# Reshaping a minibinder for a Neisseria phage associated protein

The target is a phage associated protein from Neisseria.

Target sequence: MKFPTHLLRPHYAVLLGLPDNASLTIPLHPFKWHEDYDEEETEIRLDSIRLPSLQPEDLIGRTFRFPLNDAAATRTTPYIDGSIYLDNVHHPIDIESLTFQANADGSVSVTIKGVYRFECEGLEDYVDTPFTLTTTVGFTEPDEG

Starting binder: MSEEEAAEVIRRLREIKDKDAVGSLDLYLLEEVVRMGNEEAYEVTQDLFDNSTHRYIRRRALSLINIYEQRFLNQ

All structures and binding effects described here are computed predictions, with no experimental measurements behind them.

## Helix 4 and the target's aspartates

The first mutant is R59->V, in the binder's fourth helix. R59 lies against target Y79 and D81, forms salt bridges with D81 and D94, and hydrogen bonds to the backbone of I93. Predicted binding is weaker, so the starting binder remains the working design. Valine still touches Y79 and D81 but makes none of the polar contacts, suggesting that this acidic site needs arginine's charge and reach.

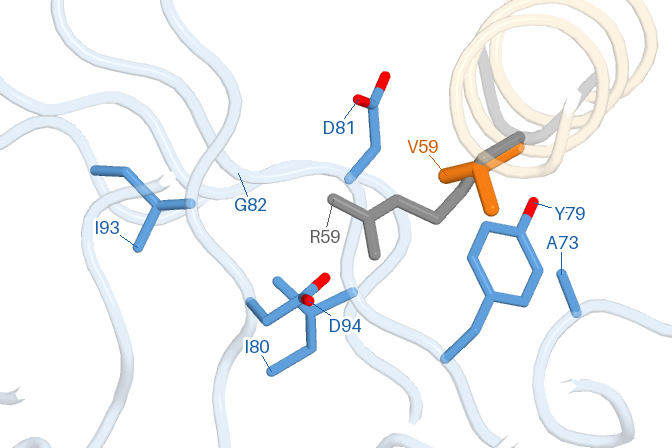
R59->V near target Y79, D81 and D94, with the old side chain in gray, the new one in orange and target residues in blue. Only one of the repeated predictions is pictured each time, with dashes for its possible hydrogen bonds; a bond that most other predictions lack is treated as absent in the text.

Next come E15->G, G23->S and S63->R together. Binder E15 (helix 1) and G23 (a loop) have no steady target contacts, while S63 (helix 4) hydrogen bonds to target S48, Y79 and D81. The mutant scores far below the working design, and the calculation cannot place it reliably. Arginine may be too large for the serine's niche, though glycine could also destabilize helix 1.

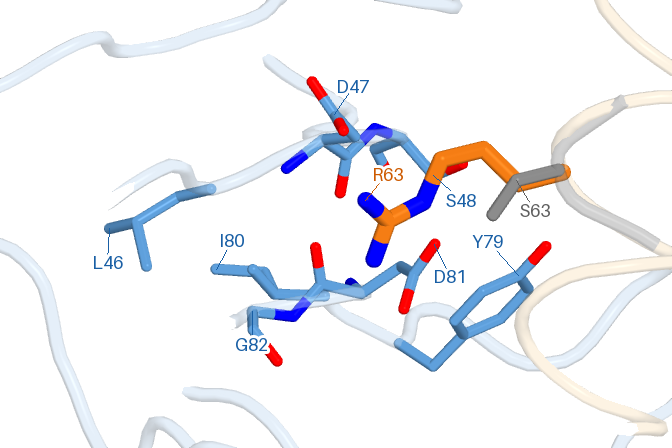
S63->R, overlaid on the earlier pose, near target S48, Y79 and D81.

Y56->W enlarges a helix 4 ring that rests against target P92, D94 and C120 and hydrogen bonds to D94. The calculation disfavors it and leaves the binding mode uncertain. Tryptophan is bulkier and has no hydroxyl, so it probably cannot reproduce tyrosine's mix of fit and hydrogen bonding.

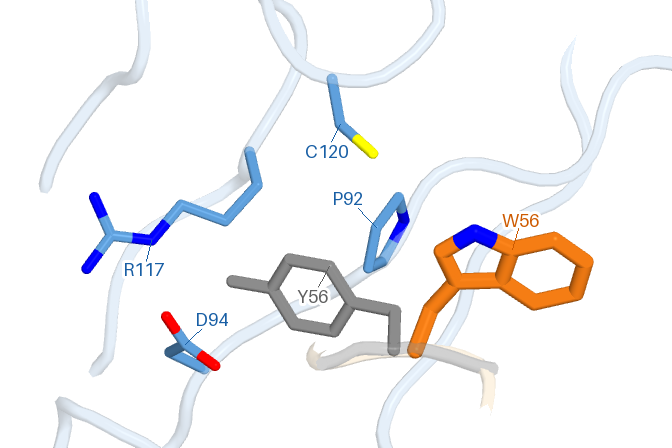
Y56->W beside target P92, D94, R117 and C120.

Another mutant combines Y28->L, Y56->F and R59->E. Y28, on helix 2, hydrogen bonds to target S83 and touches H90, while Y56 and R59 both engage target D94. Predicted binding is much weaker, with no dependable arrangement of the complex. Both hydroxyls disappear and a negative charge faces the target's aspartates, but these effects cannot be separated here.

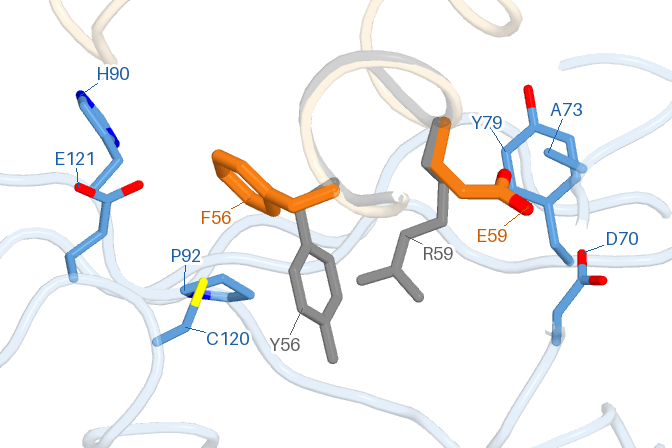
R59->E and Y56->F, overlaid on the earlier pose, near target Y79, P92 and C120.

R55->Y, Y56->L and I67->V all fall on helix 4. R55 forms a salt bridge with target D94, hydrogen bonds to the L68 backbone and touches N69. Y56 covers target P92, and I67 only grazes target N21. This combination is strongly disfavored, and its placement is unclear. Removing both the R55 and Y56 bonds to D94 is a plausible cause.

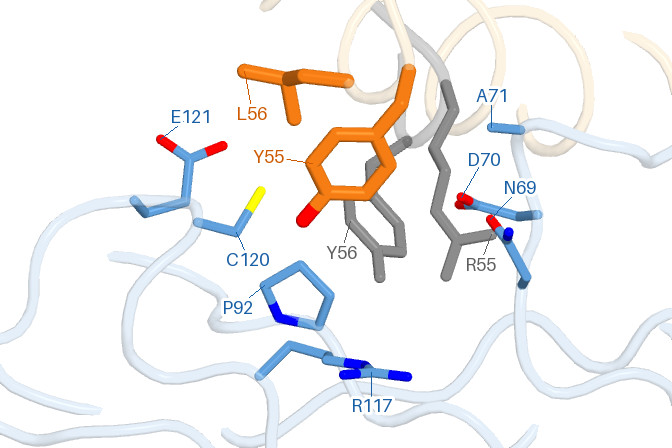
R55->Y and Y56->L near target N69, P92, R117 and C120.

The next substitutions are H54->L, L62->A and S63->T. H54, in the loop before helix 4, brushes target C120. L62 nestles against target A73, T74, R75 and Y79, beside the hydrogen bonds made by S63. The mutant scores well below the working design and finds no convincing fit. Alanine gives up hydrophobic surface and threonine may crowd the serine's site, although the loop change could matter as much.

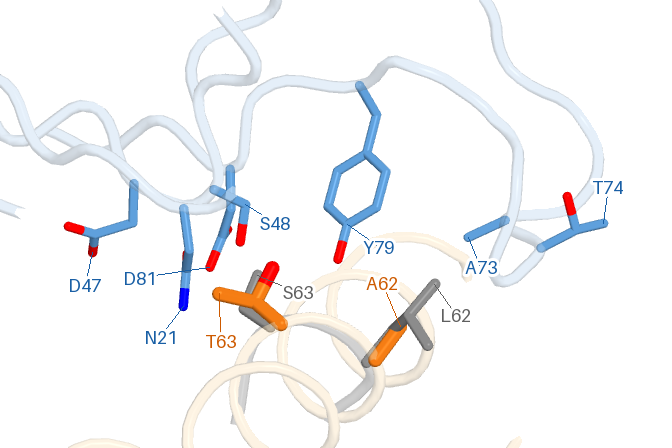
S63->T and L62->A, overlaid on the earlier pose, near target S48, A73, T74, Y79 and D81.

## Facing target R50 and R75

N66->D adds a negative charge to helix 4, where the asparagine makes only glancing contact with target N21, R50 and Y79. Predicted binding is stronger, and this becomes the working design. D66 forms salt bridges with target R50 and R75 and a hydrogen bond to Y79. Elsewhere, binder R60 settles against target D81, while binder R55 loses touch with target N69. The gain probably comes from matching a basic patch with almost no change in side-chain size.

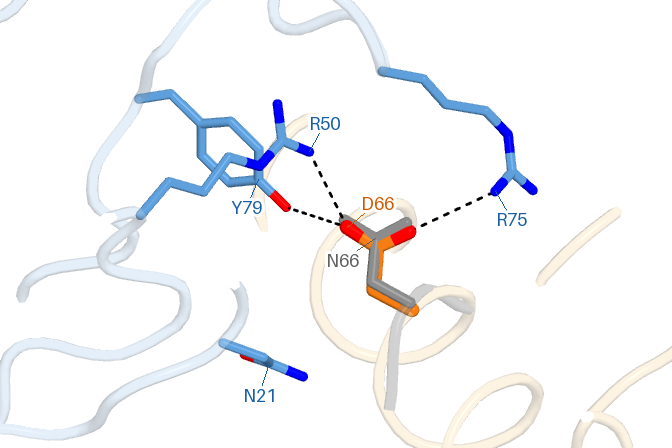
N66->D among target N21, R50, R75 and Y79.

## Around the start of helix 4

R55->Y now appears alone, replacing an arginine that pairs with target D94 but also sits near the like-charged target R117. The calculation strongly disfavors it and yields no trustworthy complex. The salt bridge apparently matters more than any relief from repulsion.

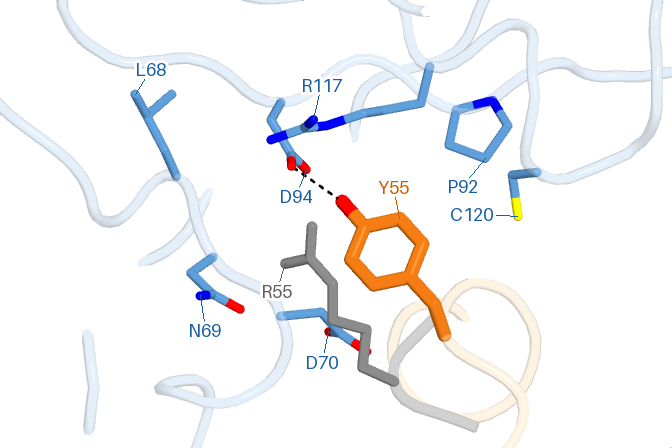
R55->Y near target L68, N69, D94 and R117.

Y56->R puts a positive charge in place of the ring that contacts target P92, D94 and C120. The mutant scores far lower, with its position on the target unresolved. Although arginine could in principle pair with D94, this site seems to need tyrosine's particular shape and hydroxyl, which would also account for the tryptophan result.

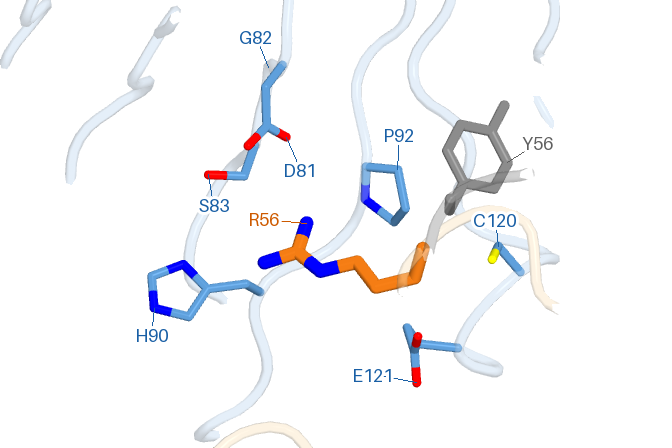
Y56->R near target D81, H90, P92, C120 and E121.

H54->V changes the loop residue that just reaches target C120. Predicted binding is far weaker, and no clear binding mode emerges. So slight a contact does not explain the result. Histidine may instead help shape the turn into helix 4.

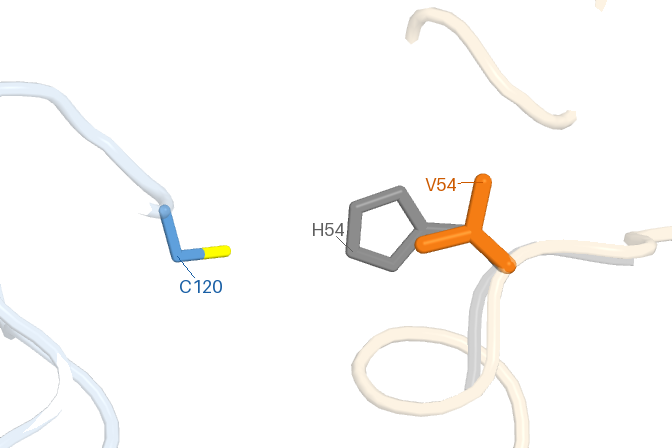
H54->V, overlaid on the earlier pose, beside target C120.

R59->E is next, this time by itself. In the working design, R59 touches target A73 and Y79, bridges D81 and D94, and hydrogen bonds to the backbones of I80, G82 and I93. The reversal is heavily disfavored, and the binder cannot be positioned with confidence. Glutamate cannot donate those hydrogen bonds and would likely repel both aspartates.

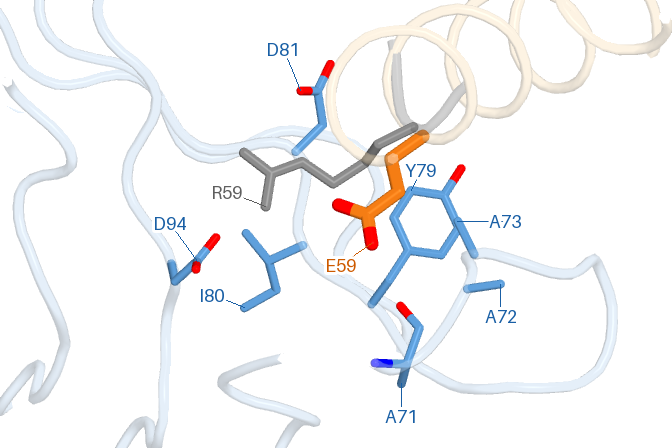
R59->E, overlaid on the earlier pose, near target Y79, I80, D81 and D94.

R59->H, D66->I and I67->H follow as a group. Binder R59 and D66 pair with the target's acidic and basic patches, respectively, while I67 skims target N21. The mutant falls far below the working design, with no reliable fit. Short, mostly neutral histidine and nonpolar isoleucine probably forfeit the salt bridges at both patches, though no single substitution can be blamed.

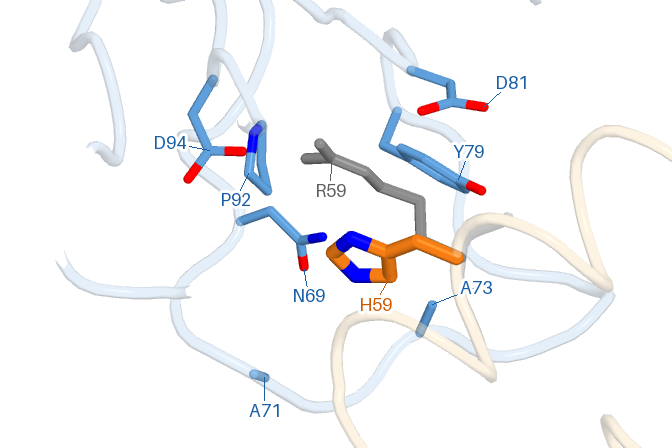
R59->H near target A73, Y79, D81 and D94.

R58->E reverses a helix 4 charge that has only marginal contact with target A73. Predicted binding weakens sharply, and the model of the complex is uncertain. The direct contacts offer little explanation. An added negative charge may be unwelcome so near an acidic target surface, or R58 may support the binder's own fold.

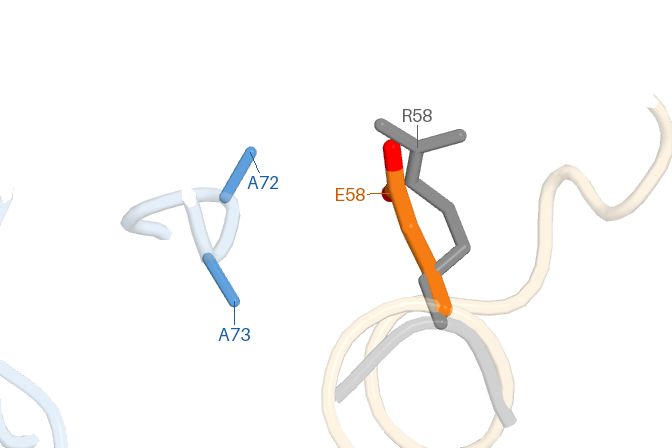
R58->E, overlaid on the earlier pose, beside target A72 and A73.

## Along helix 4 and across to helix 2

I67->Y places an aromatic ring where isoleucine lightly touches target N21. The mutant scores above the working design and takes its place, keeping D66. Tyrosine also just grazes N21, but binder L62 gains a backbone hydrogen bond to target Y79. A small adjustment in how the helix sits may be responsible, since the ring's own contacts do not explain the gain.

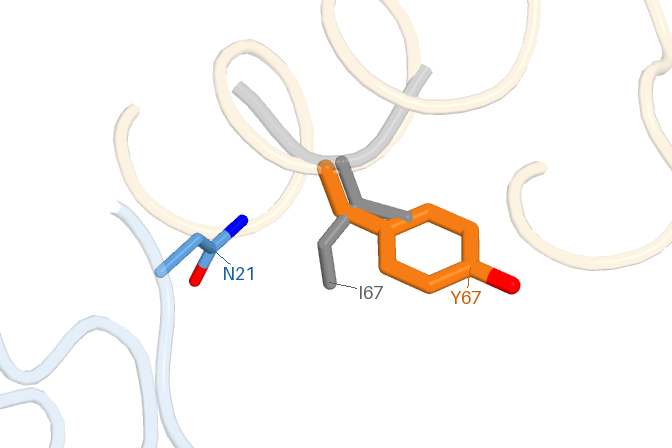
I67->Y beside target N21.

R59->F, R60->F and E69->R alter charges along helix 4. R59 pairs with target D81 and D94, R60 with target D81, and E69 with target R75. The calculation strongly disfavors the set and settles on no dependable placement. Phenylalanines cannot balance the aspartates, and the new arginine would likely face a like charge, so several losses probably add up.

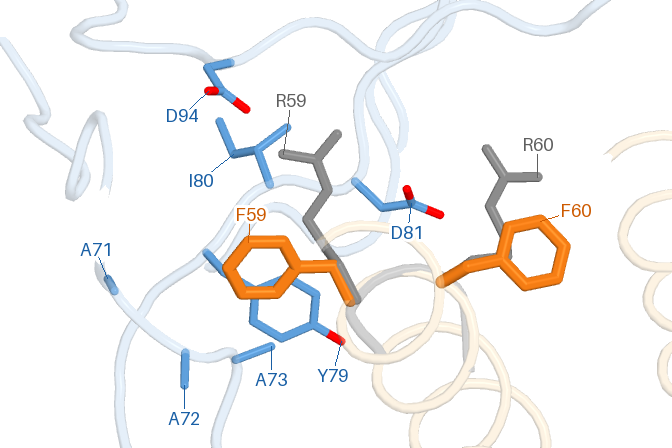
R59->F and R60->F, overlaid on the earlier pose, near target A73, Y79, D81 and D94.

On helix 2, Y28->R replaces a ring that leans on target H90. It scores about the same, and the working design keeps its tyrosine. R28 contacts target Y85 and hydrogen bonds to N88, while binder S24 meets target V89 and H90. However, the binder loses its R59 contact with target A73, its L62 hydrogen bond to Y79 and its D66 salt bridge with R50. The gains and losses appear to cancel.

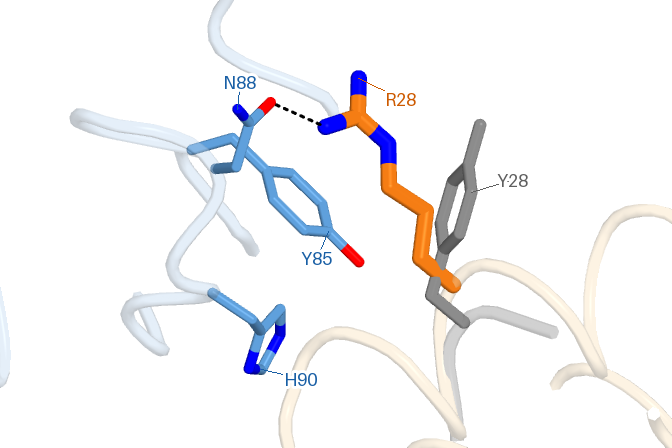
Y28->R near target Y85, N88 and H90.

G23->S, Q70->A and R71->Y come together. Q70, near the end of helix 4, touches target L18 and hydrogen bonds to N21, while G23 and R71 have no lasting target contacts. The calculation favors this mutant, and all three substitutions join the working design.

Y71 lies against target L18 and N21 and hydrogen bonds to their backbones. A70 touches N21, and S23 still has no steady partner. Binder R35 also gains a salt bridge with target D47, and binder D66 a backbone hydrogen bond to target N21. The new ring is a plausible contributor, perhaps given room by alanine, but its effect is not isolated.

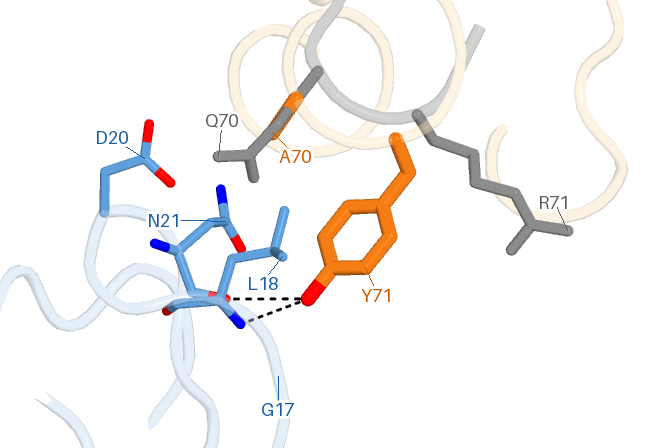
Q70->A and R71->Y near target G17, L18, D20 and N21.

R59->Y offers a ring and hydroxyl in place of the arginine linking target D81, D94 and the nearby backbone. Predicted binding is much weaker, and R59 stays. Tyrosine retains only the contact with target A73. As with the other replacements here, the likely problem is losing a long, positive side chain that donates hydrogen bonds in several directions.

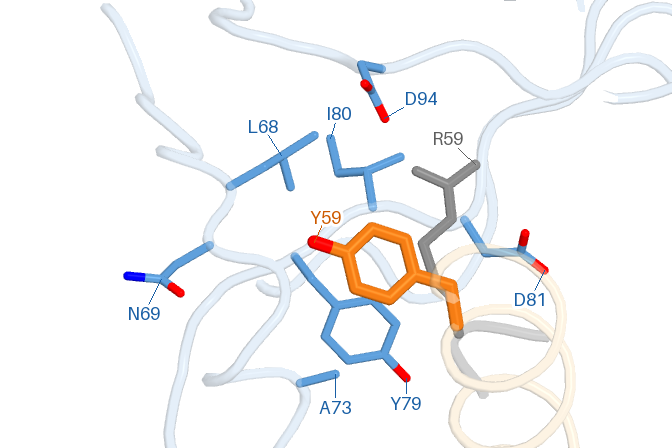
R59->Y near target A73, Y79, D81 and D94.

## The whole interface

The best design carries G23->S, N66->D, I67->Y, Q70->A and R71->Y. It scores far above the starting binder, and its interface is predicted with confidence.

Final binder: MSEEEAAEVIRRLREIKDKDAVSSLDLYLLEEVVRMGNEEAYEVTQDLFDNSTHRYIRRRALSLIDYYEAYFLNQ

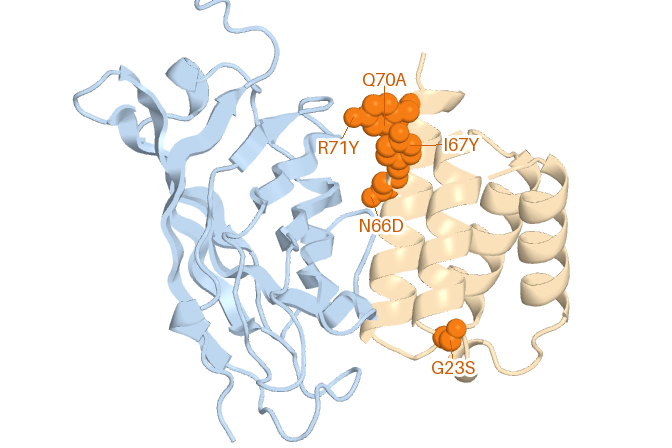
The final complex, with the target in pale blue, the binder in pale orange and side chains that differ from the start as orange spheres.

The predictions favor a helix whose charges complement the target's. Binder positions 55 and 59 call for arginine at the acidic patch formed by target D81 and D94, with binder R60 alongside. Position 56 prefers tyrosine, which covers target P92 and C120 while hydrogen bonding to D94. Farther along, aspartate at 66 suits target R50 and R75, and binder E69 also pairs with R75.

Between these patches, the models support a hydrophobic leucine at 62 and a small, polar serine at 63, although both were changed only in combinations. Near target L18 and N21, they favor tyrosine at 67 and the pairing of a small residue at 70 with tyrosine at 71. Position 28 accepts either tyrosine or arginine.

The calculations argue against acidic residues at 58 or 59, against trading the arginines at 55 and 59 for rings, and against tryptophan or arginine at 56. They also favor keeping binder H54 and R58, whose predicted importance is far greater than their light contact with the target suggests.